# Fitting a minibinder to a YqcC-like domain

A tryptophan stands out on the surface of this target, a YqcC-like domain-containing protein from Gammaproteobacteria. It belongs to a hydrophobic patch flanked by proline-containing loops, and the 66-residue minibinder examined here lays its second helix across that patch. All the structures are models, so every effect on binding is a computed expectation, not a measurement.

Target sequence: MIIQLLDELSDTLKVHQLWSNTPPNTAAFASTAPFCYDTMRFEQWLQFVFIIKMKQLIAANQPLPKGANITPMAEQMLGDYPKVIDVIKKIDKALN

Starting binder: MIDFEELFKLAMKTKNKKMKHAYEALYFQYQLVLMDEDLDSEEKEEKKEKLFDRLMEMLKEDKENQ

A model of the two together, with the target as the first chain:
């Protein structure tokens, strides 16, 4: 299920020391760039935007976004972390 | 007047693979705005408009680089 994949993503980010207790400033979330690439690191987008919003939608029994393809950005920005990329590939597959 | 989804479908006809991924990411952000229960209707409309403008800008740049 997608919730288990989101938890796996969170755990994998933590194991690789990509998980942060310090969120981006509030203005960073106003970005209209894909994945907020101009205002935060990609792993920050995963932690503070993607995982949070997806879990909120699941908790509210709302439909999940479709048509996202996160894998290419993960390969570009987190290329040193193949286990993170593998989890993101599973998530992309589950959302399609 | 064209809406975000219509503009997105047009943008996805691009031959540029990197731009295609960028458009998909922007559509994902748009869907998150539509579904965000913490935003009131004014905040949603403002964010939707900004995302639409960004998509138009990206499409213009994509067209110029073809």
């Amino acid at each position: 299920m997608i919730i288990q994949l989101l938890d796996e993503l969170s755990d994998t980010l933590k194991v690789h020391q990509l998980w942060s207790n310090t969120p981006p400033n509030t203005a960073a979330f106003a970005s209209t760039a894909p994945f907020c690439y101009d205002t935060m690191r990609f792993e920050q987008w995963l932690q503070f935007v993607f995982i949070i919003k997806m879990k909120q939608l699941i908790a509210a029994n709302q439909p999940l976004p479709k048509g996202a393809n996160i894998t290419p950005m993960a390969e570009q920005m987190l290329g040193d972390y193949p286990k993170v990329i593998d989890v993101i590939k599973k998530i992309d597959k589950a959302l399609n | 007047m064209i809406d975000f989804e219509e503009l997105f479908k047009l943008a996805m006809k691009t031959k540029n693979k990197k731009m295609k991924h960028a458009y998909e990411a922007l559509y994902f952000q748009y869907q998150l705005v539509l579904m965000d229960e913490d935003l009131d209707s004014e905040e949603k409309e403002e964010k939707k408009e900004k995302l639409f403008d960004r998509l138009m800008e990206m499409l213009k740049e994509d067209k110029e680089n073809q």

Each variant is made from, and compared with, the template: the best design up to that point.

## Helix 2 and the adjoining loop

The binder's loop residue D36 forms a salt bridge with target K53. What does D36→L do?

Prediction: The calculation disfavors it. The variant has no reliably modeled placement, but leucine cannot pair with a lysine's charge, so losing the salt bridge is the likely cost.

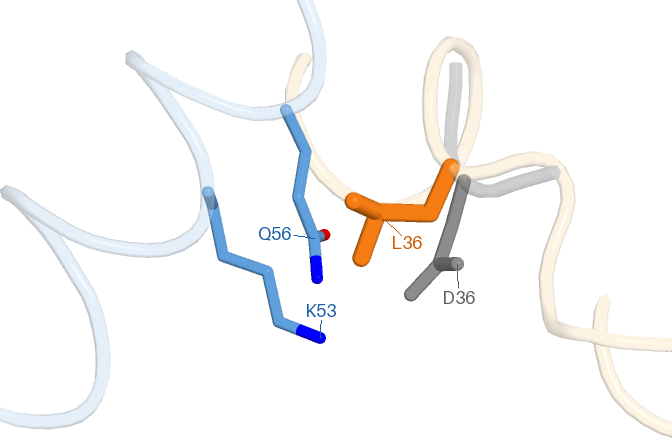
D36→L near target K53 and Q56, with the old side chain gray, the new one orange and target residues blue. Throughout, dashed lines are the polar contacts of just the one model drawn; some don't hold up in repeat predictions, and the text doesn't count them.

Binder M35 rests against target L57, P63, L64 and P65, while L51, on helix 3, touches target T32. How do M35→I and L51→S fare together?

Prediction: The pair is predicted to bind worse, and its contacts are uncertain. Isoleucine branches close to the backbone and may fit poorly, while serine offers T32 less surface. Either or both could be responsible.

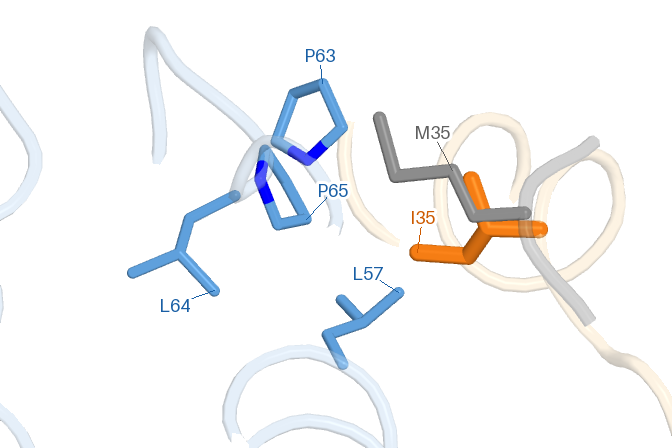
M35→I beside target L57, P63, L64 and P65.

Binder F28 sits among target W45, F50, M54, P65 and A68, and E24 grazes target G67 and N69. What follows from E24→N with F28→S?

Prediction: This variant is strongly disfavored by the calculation, with no dependable model of the complex. Replacing an aromatic ring in the hydrophobic patch with a small polar group is the likelier cause, although the two mutations are not separated.

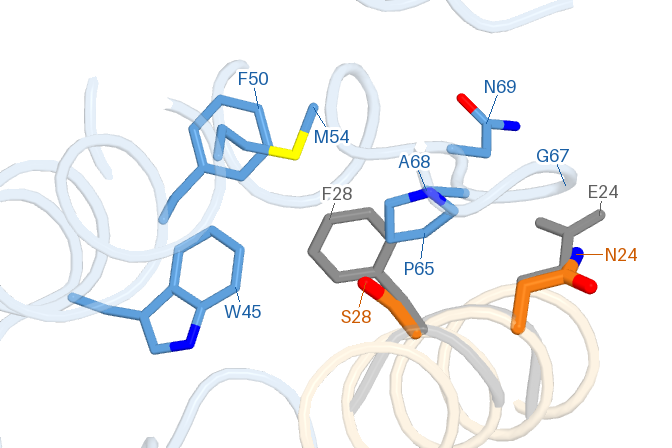
F28→S and E24→N, overlaid on the template's pose, with target W45, F50, M54, P65, G67, A68 and N69.

Binder S41, early in helix 3, has no lasting contact with the target. Does S41→E matter?

Prediction: Computed binding is about the same, and the template stays. E41 also makes no stable contact, which probably explains the indifference. Elsewhere, binder E24 gains contact with target N69, and binder L32 loses target P65.

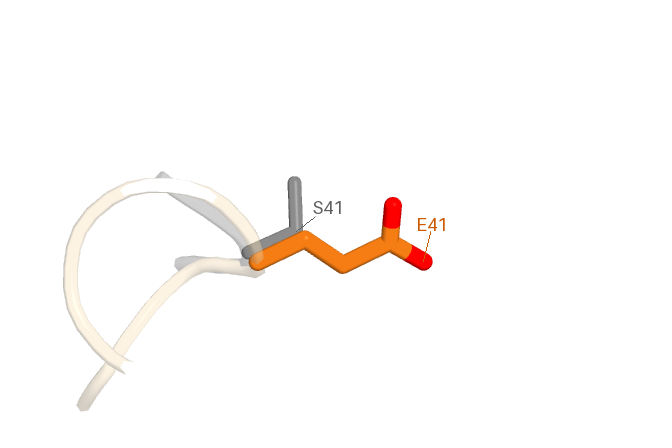
S41→E, with no target residue near enough to draw.

What happens with F28→A alone, which removes the ring lying against target W45, F50 and their neighbors?

Prediction: The variant is predicted to bind worse. Its placement is unclear, but this single mutation shows that F28 matters to the model, presumably because a methyl group cannot cover the patch.

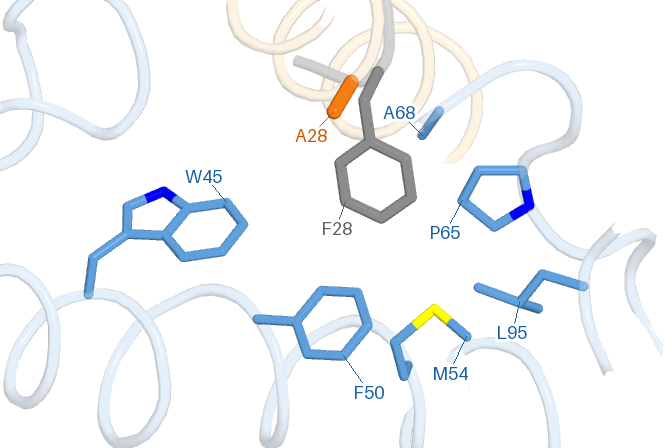
F28→A among target W45, F50, M54, P65, A68 and L95.

D36→Q puts a neutral polar side chain where the binder pairs with target K53. How does it compare?

Prediction: It is disfavored by the calculation, and no trustworthy arrangement emerges. Since leucine and glutamine both fall short, the negative charge seems to matter beyond polarity alone.

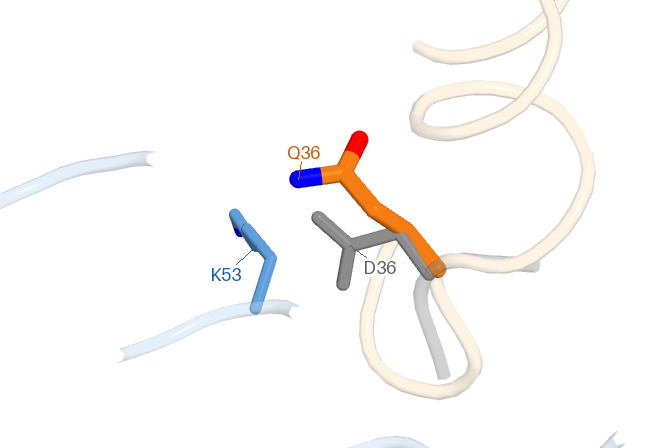
D36→Q opposite target K53.

## Along the target's T32–F35 loop

Binder A25, on helix 2, lies against target P34 and F35. What is the effect of A25→R?

Prediction: Binding is predicted to be worse. The new contacts cannot be assigned, but a long, charged arginine probably crowds a spot where alanine lets the helix approach closely.

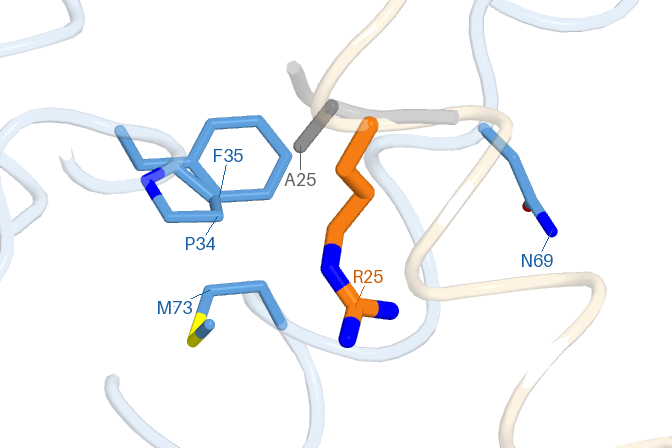
A25→R with target P34, F35, N69 and M73.

Binder L51 meets target T32 from within helix 3. How does L51→P fare?

Prediction: The calculation disfavors it and leaves the bound geometry unsettled. Proline lacks the backbone NH needed for helical hydrogen bonding, so it may distort helix 3.

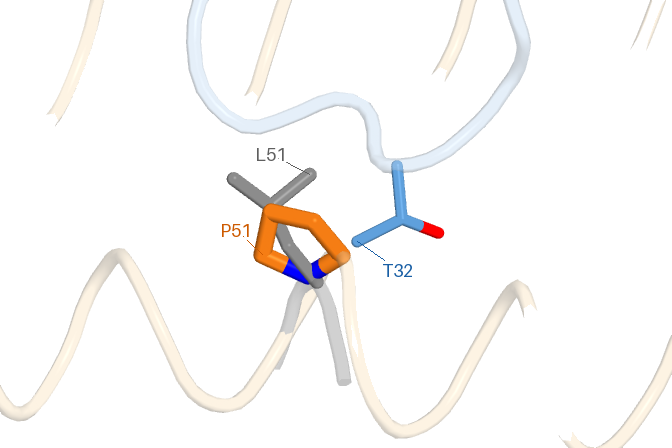
L51→P next to target T32.

Binder A22 only brushes target P34. What comes of A22→V?

Prediction: Predicted binding is essentially unchanged, and the mutation is not kept. Valine still only skims P34, suggesting that its extra bulk goes unused. Binder E24 picks up contact with target N69, while binder E37 loses its hydrogen bond to target Q62.

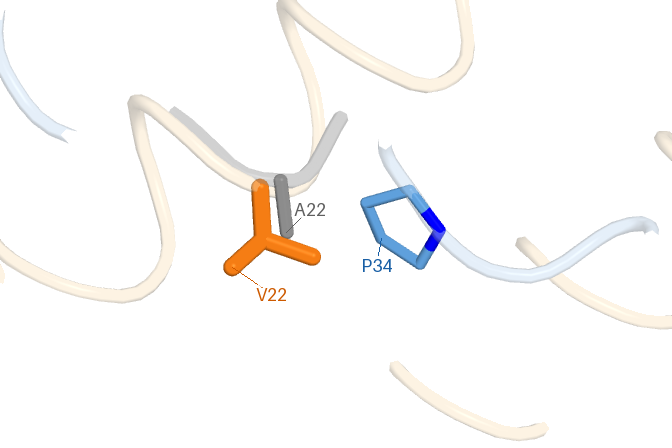
A22→V near target P34.

L51→Y places an aromatic side chain at the binder's contact with target T32. What is expected?

Prediction: The variant is predicted to bind far better and becomes the template. Y51 still lies against T32, and its broad ring may cover that residue more fully. Elsewhere, binder E24 gains packing against target N69, and binder Q29 gains a hydrogen bond to target W45, so helix 2 may also be better seated.

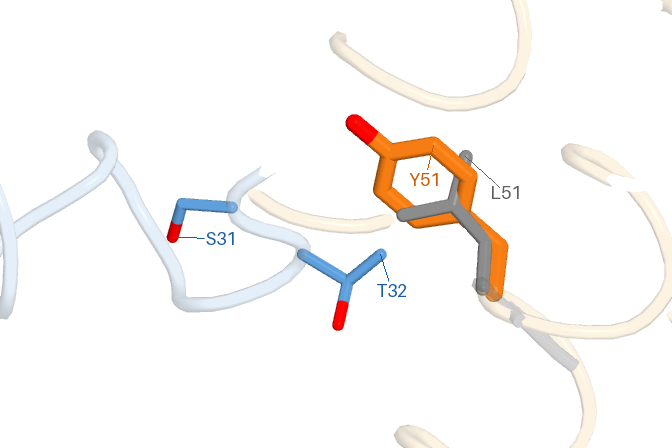
L51→Y beside target S31 and T32.

Binder E37 hydrogen-bonds to target Q62, and Y51 covers target T32. What do E37→D and Y51→L do together?

Prediction: They are strongly disfavored by the calculation. The shorter D37 scarcely reaches Q62, while L51 keeps touching T32. The Q29 bond to target W45 disappears, as do the contacts of binder A22 with target P34 and binder L32 with target P65. Undoing the tyrosine probably explains much of this, though D37 may contribute.

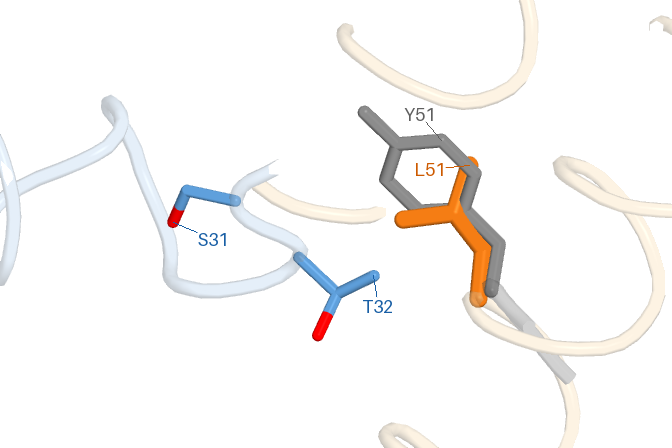
Y51→L beside target S31 and T32.

Binder R54 hydrogen-bonds to target T32 and lies along T32 and A33, one turn from Y51, which also touches T32. How does Y51→H with R54→S compare?

Prediction: This pair is predicted to bind worse. H51 retains contact with T32, and S54 bonds to its backbone, but the arginine's packing is gone. Binder L26 also loses target P34, and binder M35 loses target P63. Smaller side chains may cover the loop less well, though neither mutation can be blamed alone.

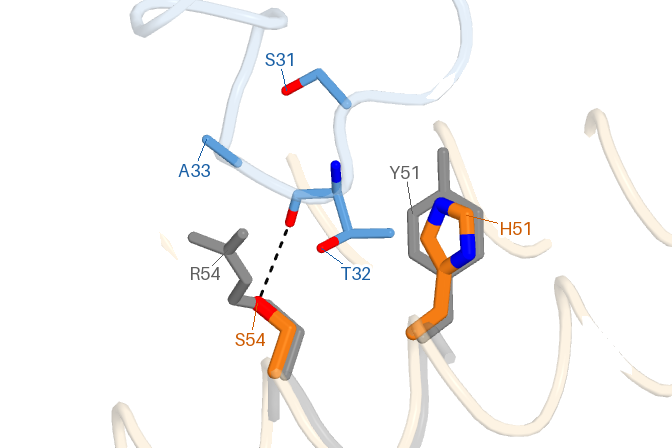
R54→S and Y51→H with target S31, T32 and A33.

## Along the target's P63–P72 stretch

In the present template, binder E24 touches target N69 and hydrogen-bonds to it. What does the charge reversal E24→K bring?

Prediction: The calculation disfavors it. K24 still touches N69 but makes no hydrogen bond, and binder L26 and F28 lose target P34 and W45, respectively. Glutamate can accept a bond from the asparagine's amide and lysine cannot, which may account for the difference.

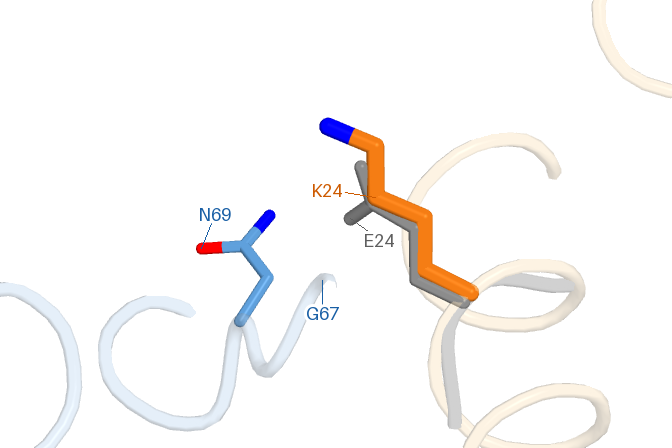
E24→K near target G67 and N69.

Binder T14 lies in a loop without stable target contact, while M35 occupies the patch formed by target L57 and P63 through P65. What about T14→E with M35→L?

Prediction: The variant is favored by the calculation, and both mutations enter the template. E14 has no stable contact either; L35 touches L57, P63 and P65, but not L64. The less flexible leucine may suit this nonpolar surface, although an indirect effect of E14 cannot be excluded.

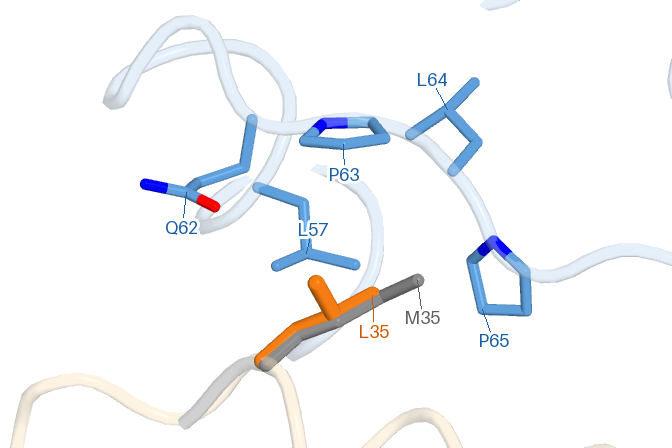
M35→L with target L57, Q62, P63, L64 and P65.

Binder Q31 leans on target P65 and hydrogen-bonds to the backbone of K66. How does the similarly shaped replacement Q31→E fare?

Prediction: It is predicted to bind far worse. E31 keeps the P65 contact but loses the backbone bond, and binder A22, E24 and L35 lose packing against target P34, N69 and P63, respectively. Glutamine probably donates a hydrogen to a backbone carbonyl, which a charged glutamate cannot do.

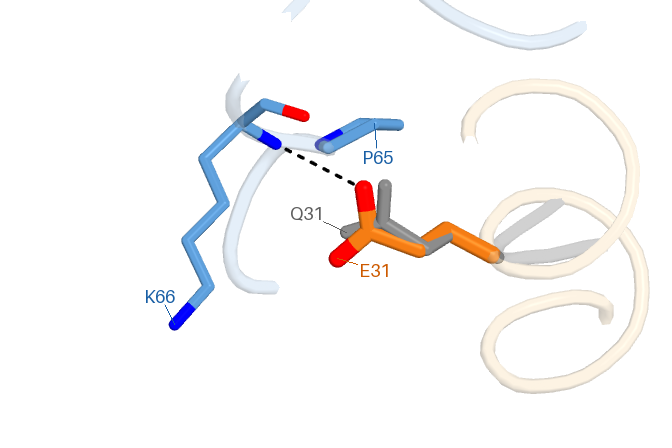
Q31→E beside target P65 and K66.

Binder H21 hydrogen-bonds to target N69 and touches P72. What results from H21→N?

Prediction: Binding is predicted to be better, and this variant becomes the template. N21 keeps P72, adds target F35 and bonds to the backbone of N69, although binder L32 loses target P65. The compact amide seems to fit this corner better than the histidine ring.

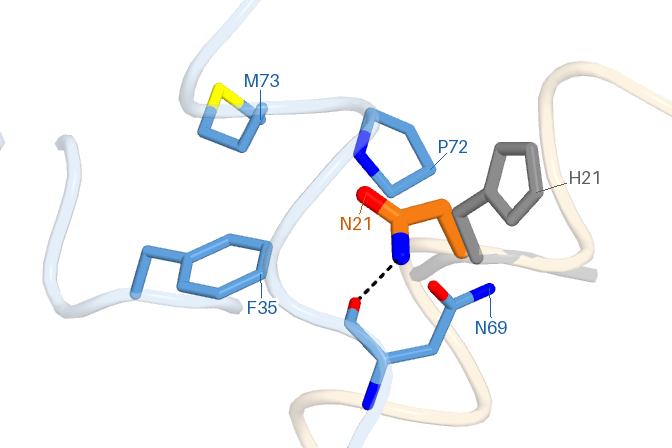
H21→N among target F35, N69, P72 and M73.

## The two flanks of the interface

Binder R54 now lies against target T32 and A33. What does R54→M do?

Prediction: The calculation strongly disfavors it. M54 touches only T32. Binder N21 loses both target F35 and its bond to the N69 backbone, and binder L35 loses target P63. Arginine's reach or polar tip may help hold the whole binder in position.

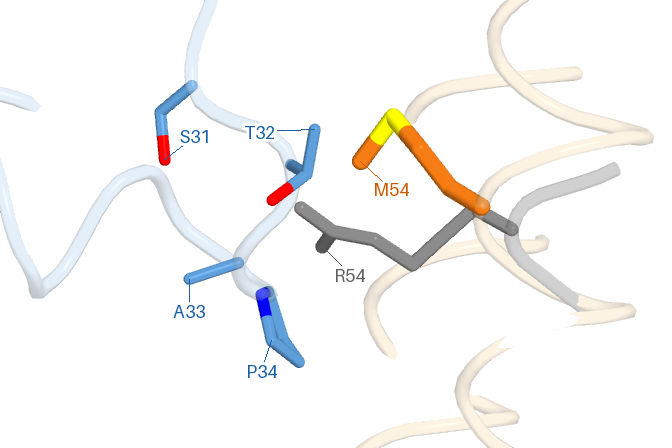
R54→M with target S31, T32, A33 and P34.

Binder Y27 makes only glancing contact with target K66. How does Y27→E turn out?

Prediction: The variant is predicted to bind worse. E27 forms no lasting target contact despite the nearby lysine, and binder Q31 loses its bond to the K66 backbone. The tyrosine may support that bond indirectly, though the contacts do not show how.

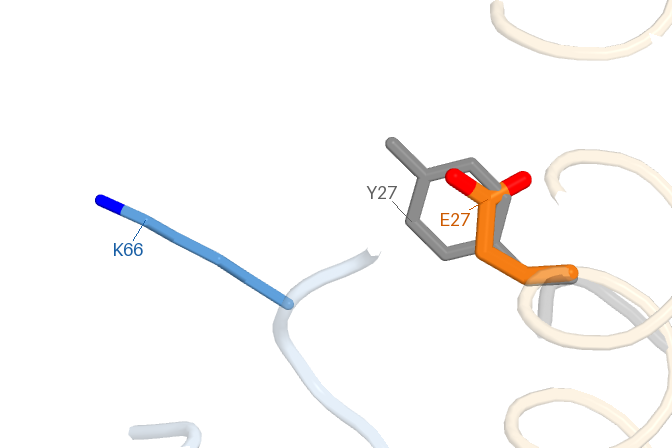
Y27→E near target K66.

## The whole interface

The best design carries T14→E, H21→N, M35→L and L51→Y, and is predicted to bind far better than the starting binder, with a confidently modeled interface.

Final binder: MIDFEELFKLAMKEKNKKMKNAYEALYFQYQLVLLDEDLDSEEKEEKKEKYFDRLMEMLKEDKENQ

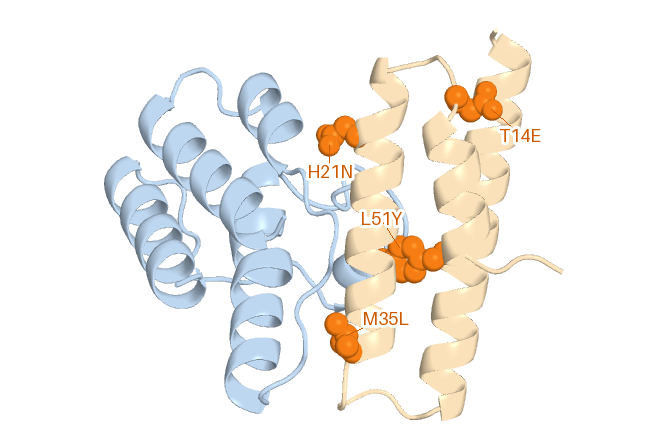
The final complex, with the target pale blue, the binder pale orange and the side chains that differ from the start as orange spheres.

The predictions favor a binder with a hydrophobic center on helix 2: aromatic F28 in the patch around target W45, small A25 against target P34 and F35, and a nonpolar residue at position 35, where leucine is favored in combination with E14. On helix 3, they favor aromatic Y51 and long R54 over the target's T32 loop.

Around that center, the models prefer specific polar partners. Binder amides N21 and Q31 bond to the target backbone at N69 and K66, while acidic E24 and D36 meet target N69 and K53. Binder Q29 bonds to target W45 and the backbone of A33 and F35, and binder E37 to target Q62, though neither is tested alone.

The calculations argue against shrinking F28, putting a bulky charge at position 25, neutralizing D36, reversing the charge of E24, introducing glutamate at positions 27 or 31, placing proline at position 51 or giving up R54.